# Mutational analysis of an antibody Fv against an EthD domain-containing protein

The target was an EthD domain-containing protein, whose residues carry no prefix below: MDSNEQPSRLLAYTIYVYRKPDMDEQSHHHHLEYVNSPIITVLLKKYGAVSYSVTHNDSTSKAAFKRLFPDAPETMMLDYDSVISMIVPNIECIEKMREDPDFMNKFIPDHFNFADMSRSKCSVGWVENYNFLKGT

The starting Fv, with heavy (H:) and light (L:) chains each numbered sequentially, was: VH: EVQLVQSGAEVKKPGASVKVSCKASGYGFPDEQFHWVRQAPGQGLEWIGGIIPGDGNTFYRRKFQGRVTMTADTSTSTVYMELSSLRSEDTAVYYCARNDKGGFVLAYWGQGTLVTVSS VL: DVQVTQSPSSLSASVGDRVTITCRSSESASGLFYGDLLSWYLHKPGKAPQLLIYEASKRASGVPDRFSGSGSGTDFTLTISSLQPEDFATYYCQQVYGLHTTFGQGTKVEIK

The two are predicted to dock like this:
């Protein structure tokens, strides 16, 4: 039996990124951390986003996975260089953010500095969230 | 209504510098992109670079890196382009242009400034 | 390093003709939150360039409906369905790539 409250439905925008062909992984990580993420996190906070995360699928994490699971087939590893996740409370959050000059003048143009735009993919979906952290 | 008014024609000798101004009226000055585009005699349009005045972020075509400086004065709603080490091939009409509300399109253009570099 | 090539470099046409100009870029600029970042401009001697088409196919305010843009990815077309006397000019496409932009070399449309 569900509770009497309607659960909020959160929306996740996920971007799967390959780095530019001539860009090494350290430069890709640095650009995301010090250039792109500072731009979008300001916008996301301004328009009421829930969370923002970047997962870096770098050589270190791949090596750790192989050490833990030495028999795993290579085809089971995703080969994206980074995965960007934006969780928002509704579509209106994104619509309002797109009207901000900084979105189109700063955030969107910067994608061409670190991503292979021909290979990038995205997904959009409703989120069910399970939080297991205690005592905080 | 957005309008861009540029400074007048300039005549310079090779090796000198020129500074062209572009005064904007209307909305959006600190937040929009301002671009500089030139046309040399018998040539097409050539993008030089641009600036977002509010934070001073500049972006230059590599060909001009090291010779061009773009600045803005938000108190007067004016952008500037300074081109140094002038050569005869820098003779051109120089346009300032502005995008429209976060678009990637140059919707508003100044009247142009003729810069002549003659020995 | 985005390259933008227009074709043809020039053409001669009569009033009433249908005119087609093509633009090819070396890299695509389209994405989820924005369409194709390709624009078309008209330029006459002694005047500033005038925006005609943005985002590949959207007509700018006040531009007659005889002007249309089409294409996607790296290949784009400007069409003038019935050329008018005021349409003899040089046409430029413009590809945006990040904060940088590149103009095509131009297509001069001359009266026959």
């Amino acid at each position: 039996m569900d509770s009497n409250e309607q659960p909020s439905r959160l929306l996740a925008y996920t971007i799967y990124v390959y780095r530019k062909p001539d860009m090494d992984e350290q430069s890709h990580h640095h650009h995301l951390e010090y250039v792109n993420s500072p731009i979008i996190t300001v916008l996301l906070k301004k328009y009421g986003a829930v969370s923002y995360s970047v997962t870096h699928n770098d050589s270190t994490s791949k090596a750790a996975f192989k050490r833990l699971f030495p028999d795993a087939p290579e085809t089971m590893m995703l080969d994206y260089d980074s995965v960007i996740s934006m969780i928002v409370p509704n579509i209106e959050c994104i619509e309002k953010m797109r009207e901000d000059p900084d979105f189109m003048n700063k955030f969107i143009p910067d994608h061409f500095n670190f991503a292979d735009m021909s290979r990038s993919k995205c997904s959009v979906g409703w989120v069910e969230n399970y939080n297991f952290l205690k005592g905080t | 209504e957005v309008q861009l008014v540029q400074s007048g024609a300039e005549v310079k000798k090779p090796g000198a510098s020129v500074k062209v101004s572009c005064k904007a009226s209307g909305y959006g000055f600190p937040d929009e992109q301002f671009h500089w585009v030139r046309q040399a005699p018998g040539q097409g349009l050539e993008w030089i670079g641009g600036i977002i005045p509010g934070d001073g972020n500049t972006f230059y075509r590599r060909k001009f890196q090291g010779r061009v400086t773009m600045t803005a004065d938000t108190s007067t709603s004016t952008v500037y382009m300074e081109l140094s080490s002038l050569r005869s091939e820098d003779t051109a009409v120089y346009y300032c242009a502005r995008n429209d509300k976060g678009g990637f399109v140059l919707a508003y253009w100044g009247q142009g400034t003729l810069v002549t570099v003659s020995s | 390093d985005v390259q933008v090539t227009q074709s043809p470099s020039s053409l001669s046409a009569s009033v009433g003709d249908r005119v087609t100009i093509t633009c090819r870029s070396s890299e695509s600029a389209s994405g989820l939150f924005y369409g194709d970042l390709l624009s078309w401009y008209l330029h006459k001697p002694g005047k500033a360039p005038q925006l005609l088409i943005y985002e590949a196919s959207k007509r700018a305010s006040g531009v007659p409906d005889r002007f249309s843009g089409s294409g996607s990815g790296t290949d784009f077309t400007l069409t003038i369905s019935s050329l008018q006397p005021e349409d003899f000019a040089t046409y430029y496409c413009q590809q945006v790539y990040g904060l940088h932009t590149t103009f095509g070399q131009g297509t001069k449309v001359e009266i026959k």

All binding outcomes were computed from predicted structures, and nothing was measured.

## Trial 1: L:Leu99→Pro

The predicted effect of L:Leu99→Pro was a decrease in binding. In the starting design, which served as the baseline, this CDR-L3 leucine rested against Pro109 on a target helix. The variant could not be placed confidently on the target. Proline restricts the backbone and removes its amide hydrogen, so it may have distorted the loop.

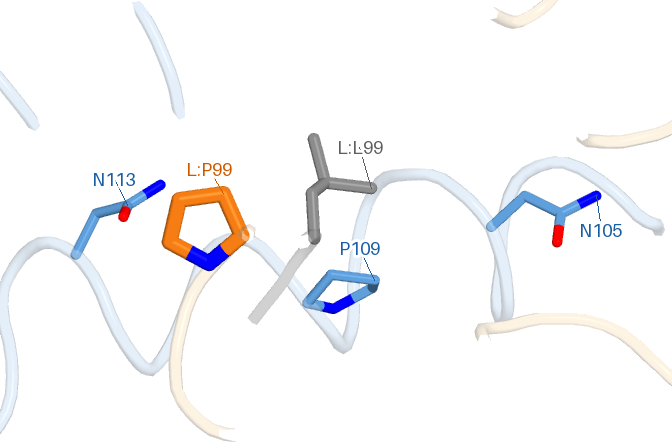
L:Leu99→Pro is overlaid on the baseline pose, with the old side chain gray, the new one orange and target Asn105, Pro109 and Asn113 blue. Each close-up shows one of several predicted models, with close polar atoms joined by dashes; the discussion ignores those that don't recur across predictions.

## Trial 2: H:Asn99→Pro

The verdict on H:Asn99→Pro was reduced predicted binding. The CDR-H3 asparagine had hydrogen-bonded to target Asn105, and no reliable complex emerged after the mutation. Loss of the polar side chain or strain in the loop could have been responsible.

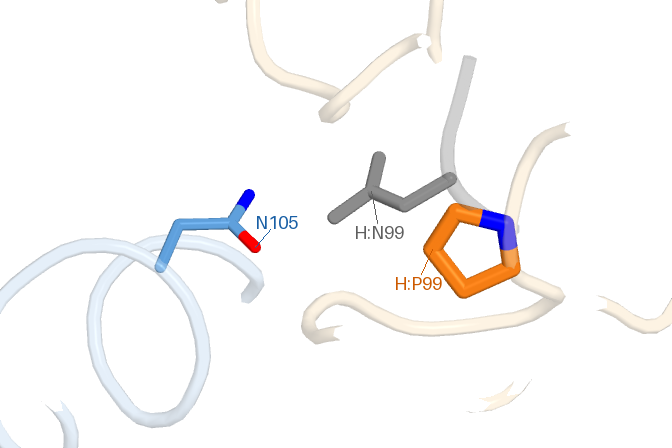
H:Asn99→Pro is shown beside target Asn105.

## Trial 3: L:Leu99→Asn

With L:Leu99→Asn in place, modelled binding was about the same as for the baseline. Asparagine, polar but similar to leucine in size, still lay against Pro109, suggesting that this contact did not require a hydrophobic residue. Elsewhere, L:Phe33 gained contact with Met86 and Phe107, while H:Asp31 lost Pro101. The mutation was not kept.

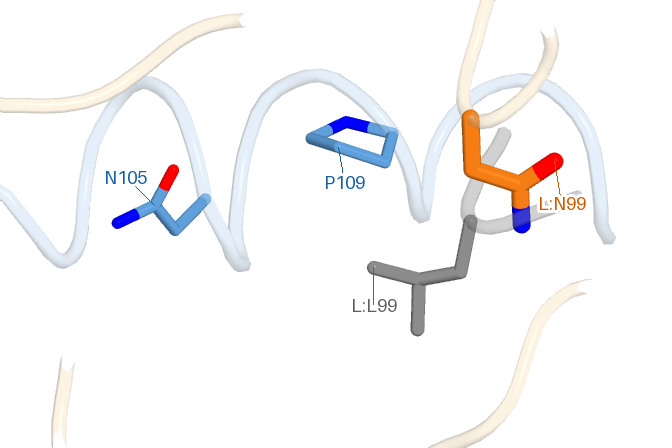
L:Leu99→Asn is shown with target Asn105 and Pro109.

## Trial 4: L:Ser28→Trp and L:Phe33→Glu

Together, L:Ser28→Trp and L:Phe33→Glu produced a decrease in predicted binding. Within CDR-L1, L:Ser28 had made no consistent contact, whereas L:Phe33 had nestled against Tyr13, Phe103 and Ile108. The variant's binding mode was uncertain. A carboxylate would suit that hydrophobic patch poorly, although the bulky tryptophan may also have contributed.

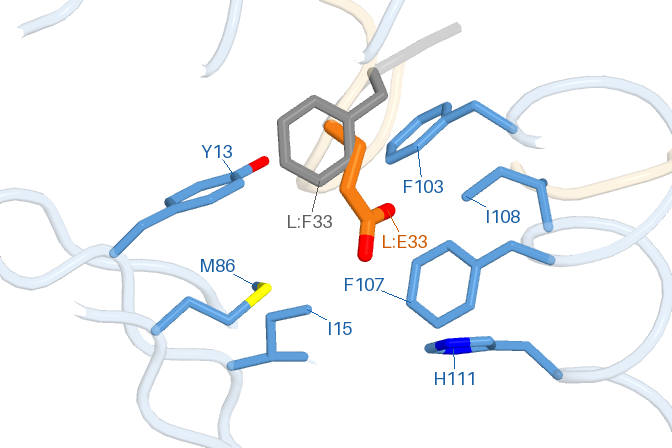
L:Phe33→Glu is shown among target residues including Tyr13, Phe103 and Ile108.

## Trial 5: L:Leu99→Ile

L:Leu99→Ile was judged to reduce predicted binding. Leucine had contacted Pro109, but its isomer yielded no dependable pose. Hydrophobicity alone was apparently insufficient here, and the contacts did not explain the loss.

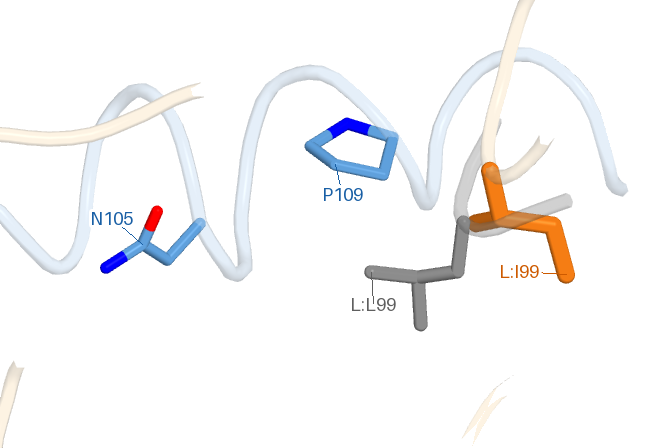
L:Leu99→Ile is shown near target Asn105 and Pro109.

## Trial 6: L:Leu99→Gly

With L:Leu99→Gly, binding was expected to be weaker than for the baseline. Glycine removed the side chain that had met Pro109, and the Fv found no well-defined position. Both lost packing and a more flexible loop were plausible causes.

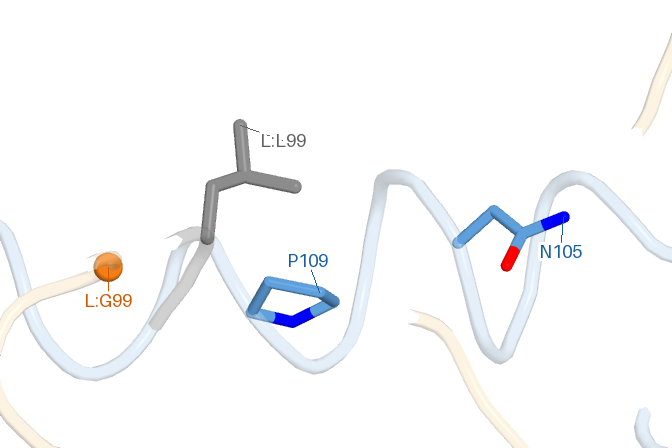
L:Leu99→Gly is overlaid on the baseline pose beside target Asn105 and Pro109.

## Trial 7: H:Phe104→Leu and L:Leu99→Val

The pair H:Phe104→Leu and L:Leu99→Val brought essentially no change in computed binding. The CDR-H3 phenylalanine had spanned Met104, Ile108 and Pro109, whereas leucine reached only Met104. L:Val99 preserved the light chain's contact with Pro109. The ring thus seemed dispensable in this pairing, and tolerance of valine argued against β-branching alone as the difficulty with isoleucine. Neither mutation was retained.

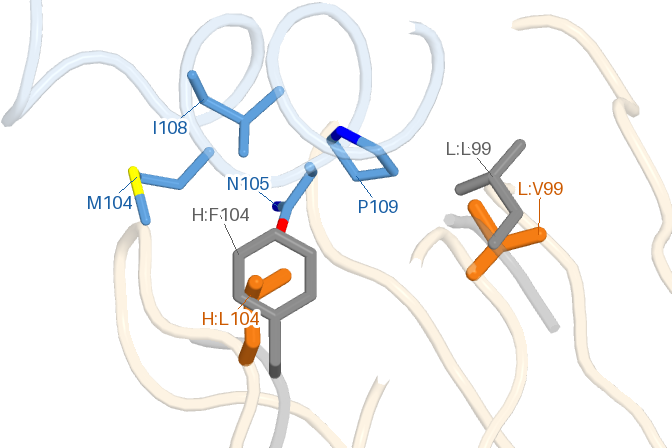
H:Phe104→Leu and L:Leu99→Val are shown with target Met104, Asn105, Ile108 and Pro109.

## Trial 8: L:Tyr97→Lys and L:Leu99→Arg

The verdict on L:Tyr97→Lys with L:Leu99→Arg was reduced binding in the prediction. The original CDR-L3 residues had covered Phe112 and Pro109, respectively, while the variant could not be positioned reliably. Two positive charges may have been ill suited to this nonpolar surface, but their effects were not separated.

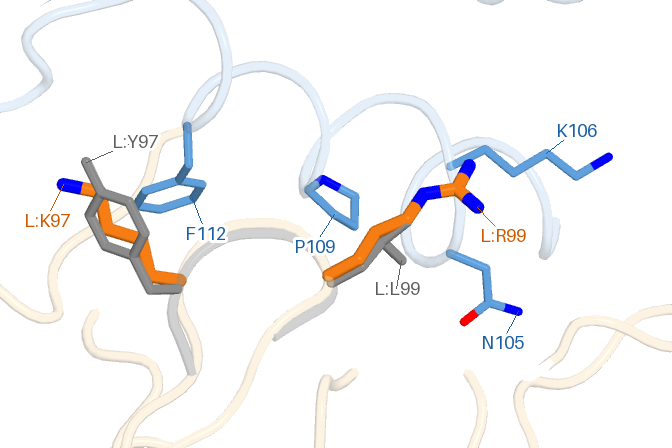
L:Tyr97→Lys and L:Leu99→Arg are overlaid on the baseline pose near target Asn105, Lys106, Pro109 and Phe112.

## Trial 9: L:Tyr34→Gly

Carrying L:Tyr34→Gly, the Fv was predicted to bind more weakly than the baseline. This CDR-L1 tyrosine had lain across Met104 and Ile108, about one helical turn apart. No convincing complex was obtained with glycine, consistent with the ring supplying important hydrophobic packing.

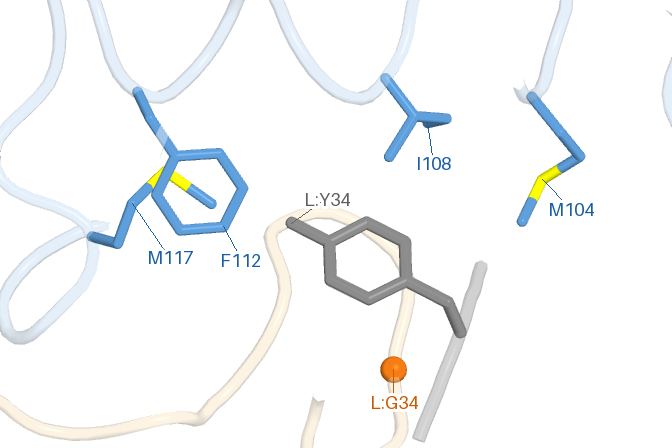
L:Tyr34→Gly is overlaid on the baseline pose with target Met104, Ile108, Phe112 and Met117.

## Trial 10: L:Leu99→Gln

For L:Leu99→Gln, the predicted change in binding was negligible. Glutamine maintained the contact with Pro109, probably through its methylene groups. H:Gly103 gained a backbone hydrogen bond to Asn105 and L:Leu37 met Met104, but H:Phe104 lost Met104 and Pro109, and H:Asp31 lost Pro101. These shifts may have offset one another, and the baseline stood.

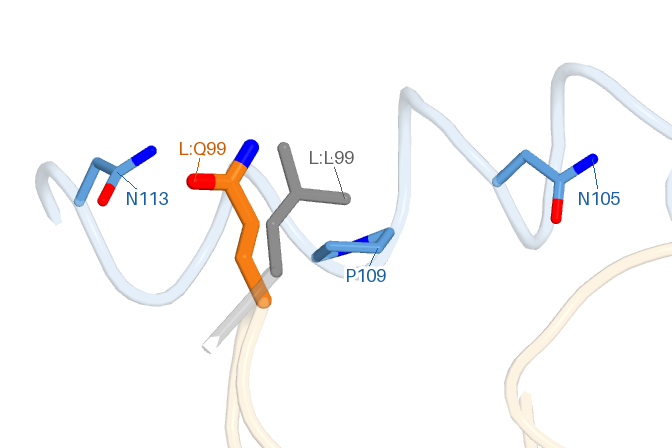
L:Leu99→Gln is shown with target Asn105, Pro109 and Asn113.

## Trial 11: L:Leu37→Met and L:Gly98→Leu

The combination of L:Leu37→Met and L:Gly98→Leu reduced modelled binding. L:Leu37 in CDR-L1 had only grazed Phe112, as L:Gly98 in CDR-L3 had grazed Pro109 and Phe112. The variant's placement was unresolved. Leucine may have crowded the helix or disfavored a turn that glycine allowed, though an effect of methionine could not be excluded.

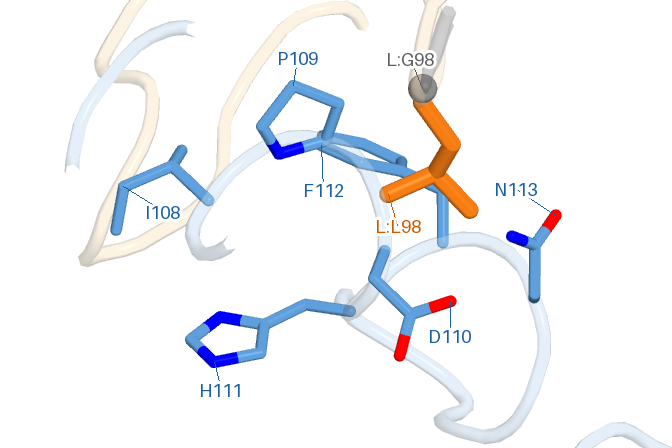
L:Gly98→Leu is overlaid on the baseline pose beside target Ile108 through Asn113.

## Trial 12: H:Glu32→His

With H:Glu32→His in place, predicted binding was far stronger than for the baseline. The CDR-H1 glutamate had hydrogen-bonded to Asn105, yet histidine made no persistent contact. H:Gln33 also lost its packing against Asn105, H:Asn99 its hydrogen bond to that residue, and H:Ile52 its contact with Lys106.

These losses did not explain the gain. One possibility was that glutamate cost more to desolvate at the interface than its hydrogen bond repaid, a penalty that a largely neutral histidine would ease. This variant became the baseline.

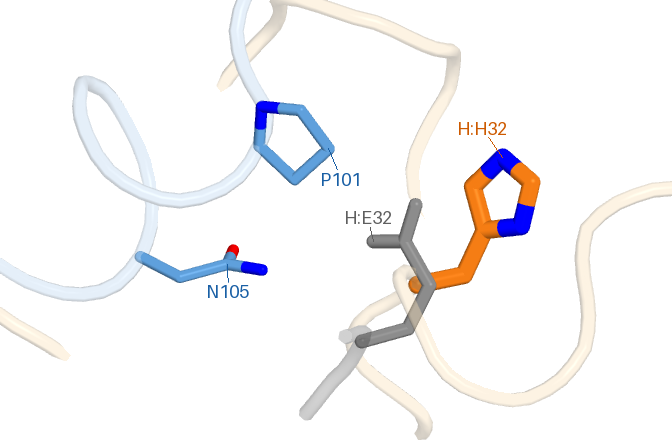
H:Glu32→His is shown with target Pro101 and Asn105.

## Trial 13: H:Asp31→Arg

The computed effect of H:Asp31→Arg was a decrease in binding. Like aspartate, arginine at this CDR-H1 position contacted Pro101 and made a backbone hydrogen bond to Asn105. It added salt bridges to Asp100 and Asp102 but also approached the positively charged Lys46. That repulsion, or the cost of ordering a long side chain, may have outweighed the new pairings.

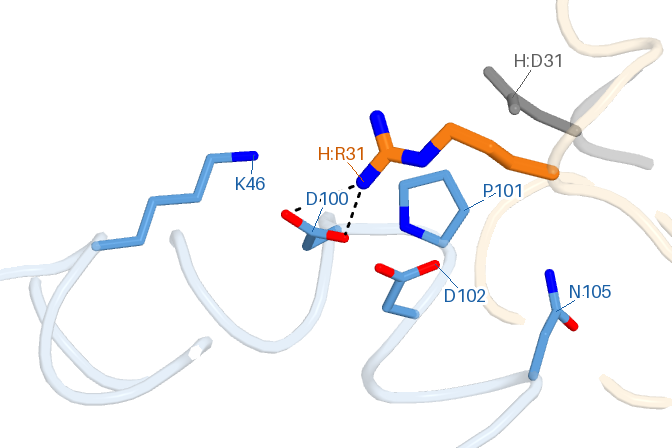
H:Asp31→Arg is shown with target Lys46, Asp100, Pro101, Asp102 and Asn105.

## Trial 14: H:Ile52→Ser

The verdict on H:Ile52→Ser was greatly reduced predicted binding. In the current baseline, this CDR-H2 isoleucine pressed against Asn105, whereas the serine variant had no trustworthy pose. The larger, nonpolar side chain may have supported the helix and shielded the hydrogen bonds around Asn105 from water.

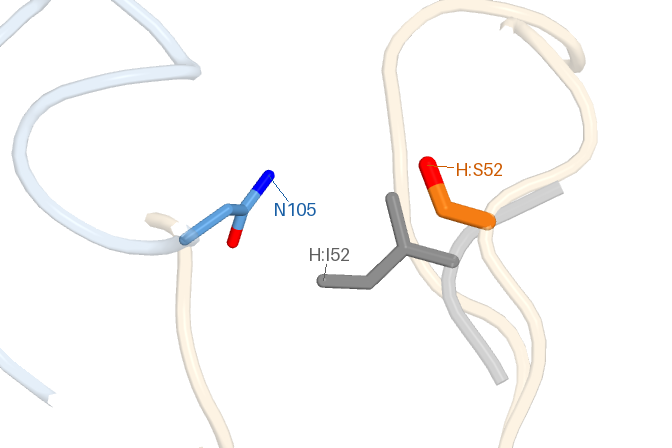
H:Ile52→Ser is shown beside target Asn105.

## Trial 15: H:Asp100→Leu and H:Val105→Ala

With H:Asp100→Leu and H:Val105→Ala, modelled binding was stronger than for the baseline. Neither CDR-H3 position had engaged the target consistently. Afterwards, H:Leu100 just brushed Met104, and H:Ala105 still had no stable partner. Removing a charge near a hydrophobic surface or altering the loop's conformation might have accounted for the gain, but neither mutation could be credited alone. Both were carried forward.

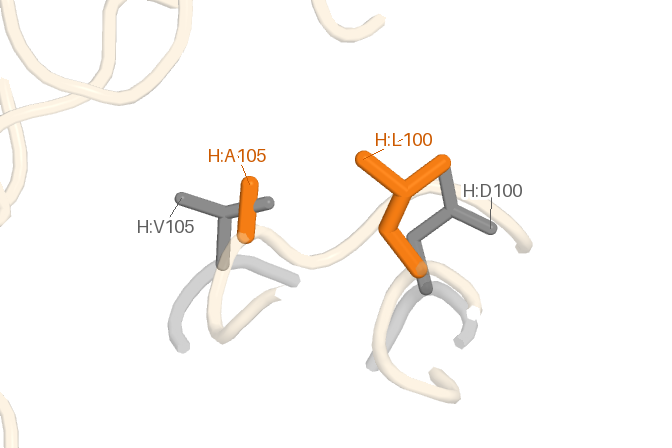
H:Asp100→Leu and H:Val105→Ala are shown with no target residue near enough to be drawn.

## Trial 16: H:His32→Thr

H:His32→Thr made no appreciable change to predicted binding. Histidine now touched Asn105 only lightly, and threonine formed no lasting contact. The equivalence of such different side chains suggested that the earlier gain owed more to removing glutamate than to adding histidine. The baseline kept H:His32.

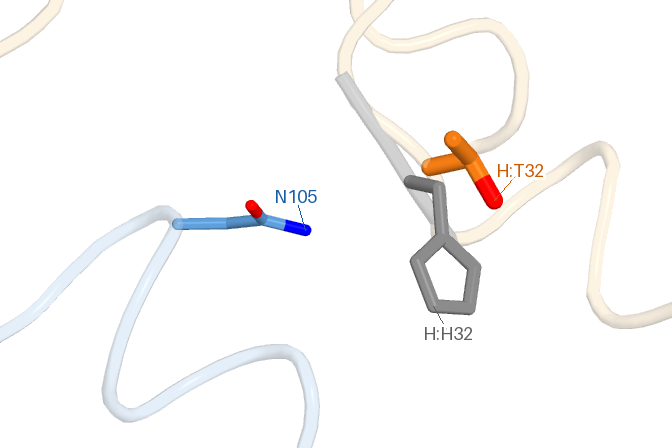
H:His32→Thr is shown near target Asn105.

## Trial 17: L:Ser30→Lys

The verdict on L:Ser30→Lys was improved predicted binding. The CDR-L1 serine had skimmed Met117, and lysine made only glancing contact with Phe112, Met117 and Ser118. Elsewhere, L:Leu32 gained Ile108 and His111 while losing Tyr13, L:Ala29 lost Phe112, and L:Phe33 lost Met86. H:Asp55 regained the salt bridge to Lys106 seen in the starting design. Since lysine formed no salt bridge itself, it may have acted indirectly by reseating the loop. The mutation was kept.

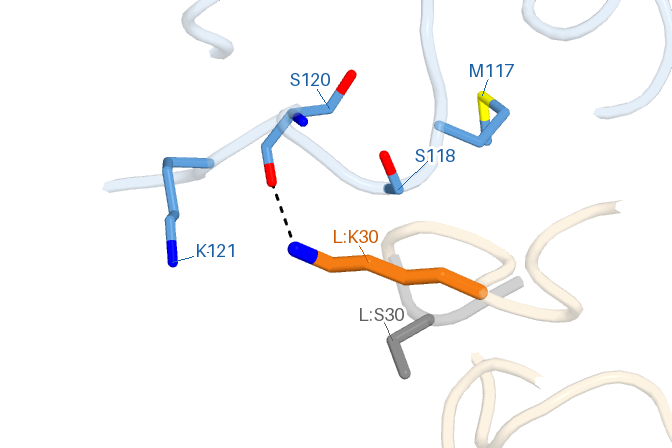
L:Ser30→Lys is shown with target Met117, Ser118, Ser120 and Lys121.

## The best design and the target's preferences

The highest-ranked design combined H:Glu32→His, H:Asp100→Leu, H:Val105→Ala and L:Ser30→Lys. Its interface was modelled confidently, and its predicted binding was far better than that of the starting Fv.

Its sequence was: VH: EVQLVQSGAEVKKPGASVKVSCKASGYGFPDHQFHWVRQAPGQGLEWIGGIIPGDGNTFYRRKFQGRVTMTADTSTSTVYMELSSLRSEDTAVYYCARNLKGGFALAYWGQGTLVTVSS VL: DVQVTQSPSSLSASVGDRVTITCRSSESAKGLFYGDLLSWYLHKPGKAPQLLIYEASKRASGVPDRFSGSGSGTDFTLTISSLQPEDFATYYCQQVYGLHTTFGQGTKVEIK

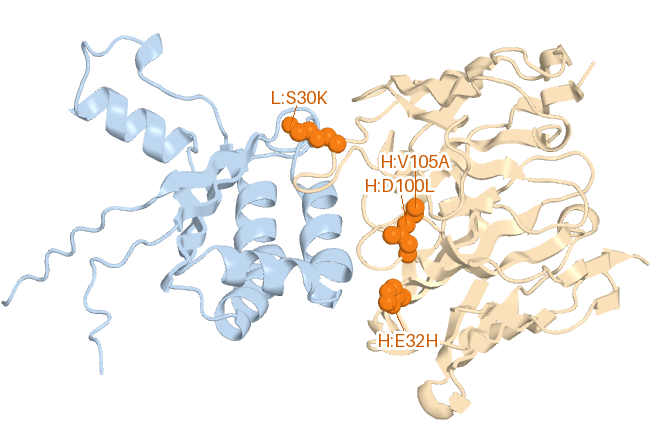
The whole final complex is shown with the target pale blue, the binder pale orange and the side chains that differ from the start as orange spheres.

The predictions favored hydrophobic coverage of the helical surface formed by Phe103, Met104, Ile108, Pro109 and Phe112. Aromatic L:Phe33 and L:Tyr34 met Phe103 and Ile108, L:Tyr97 and L:Leu37 covered Phe112, and L:Leu32 and L:Phe33 reached the strand residues Ile15 and Cys122. H:Phe104 spanned Met104, Ile108 and Pro109, although leucine sufficed in a double mutant. Opposite Pro109, L:Leu99 could give way to asparagine, glutamine or, in that same double mutant, valine, but proline, glycine and isoleucine were disfavored.

Around Asn105, the predictions favored a bulky nonpolar residue at H:Ile52, accompanied by hydrogen bonds from H:Asp31 and H:Gln33 and a salt bridge from H:Asp55 to Lys106. The gains came at positions that ended with little direct contact: a neutral replacement for H:Glu32, the H:Leu100 and H:Ala105 pair, and L:Lys30. The changes to avoid, by the same predictions, were proline at H:Asn99, arginine at H:Asp31 despite its salt bridges, and very small residues at L:Tyr34 or H:Ile52. Paired mutations argued more tentatively against charges on the hydrophobic surface and bulk at L:Gly98.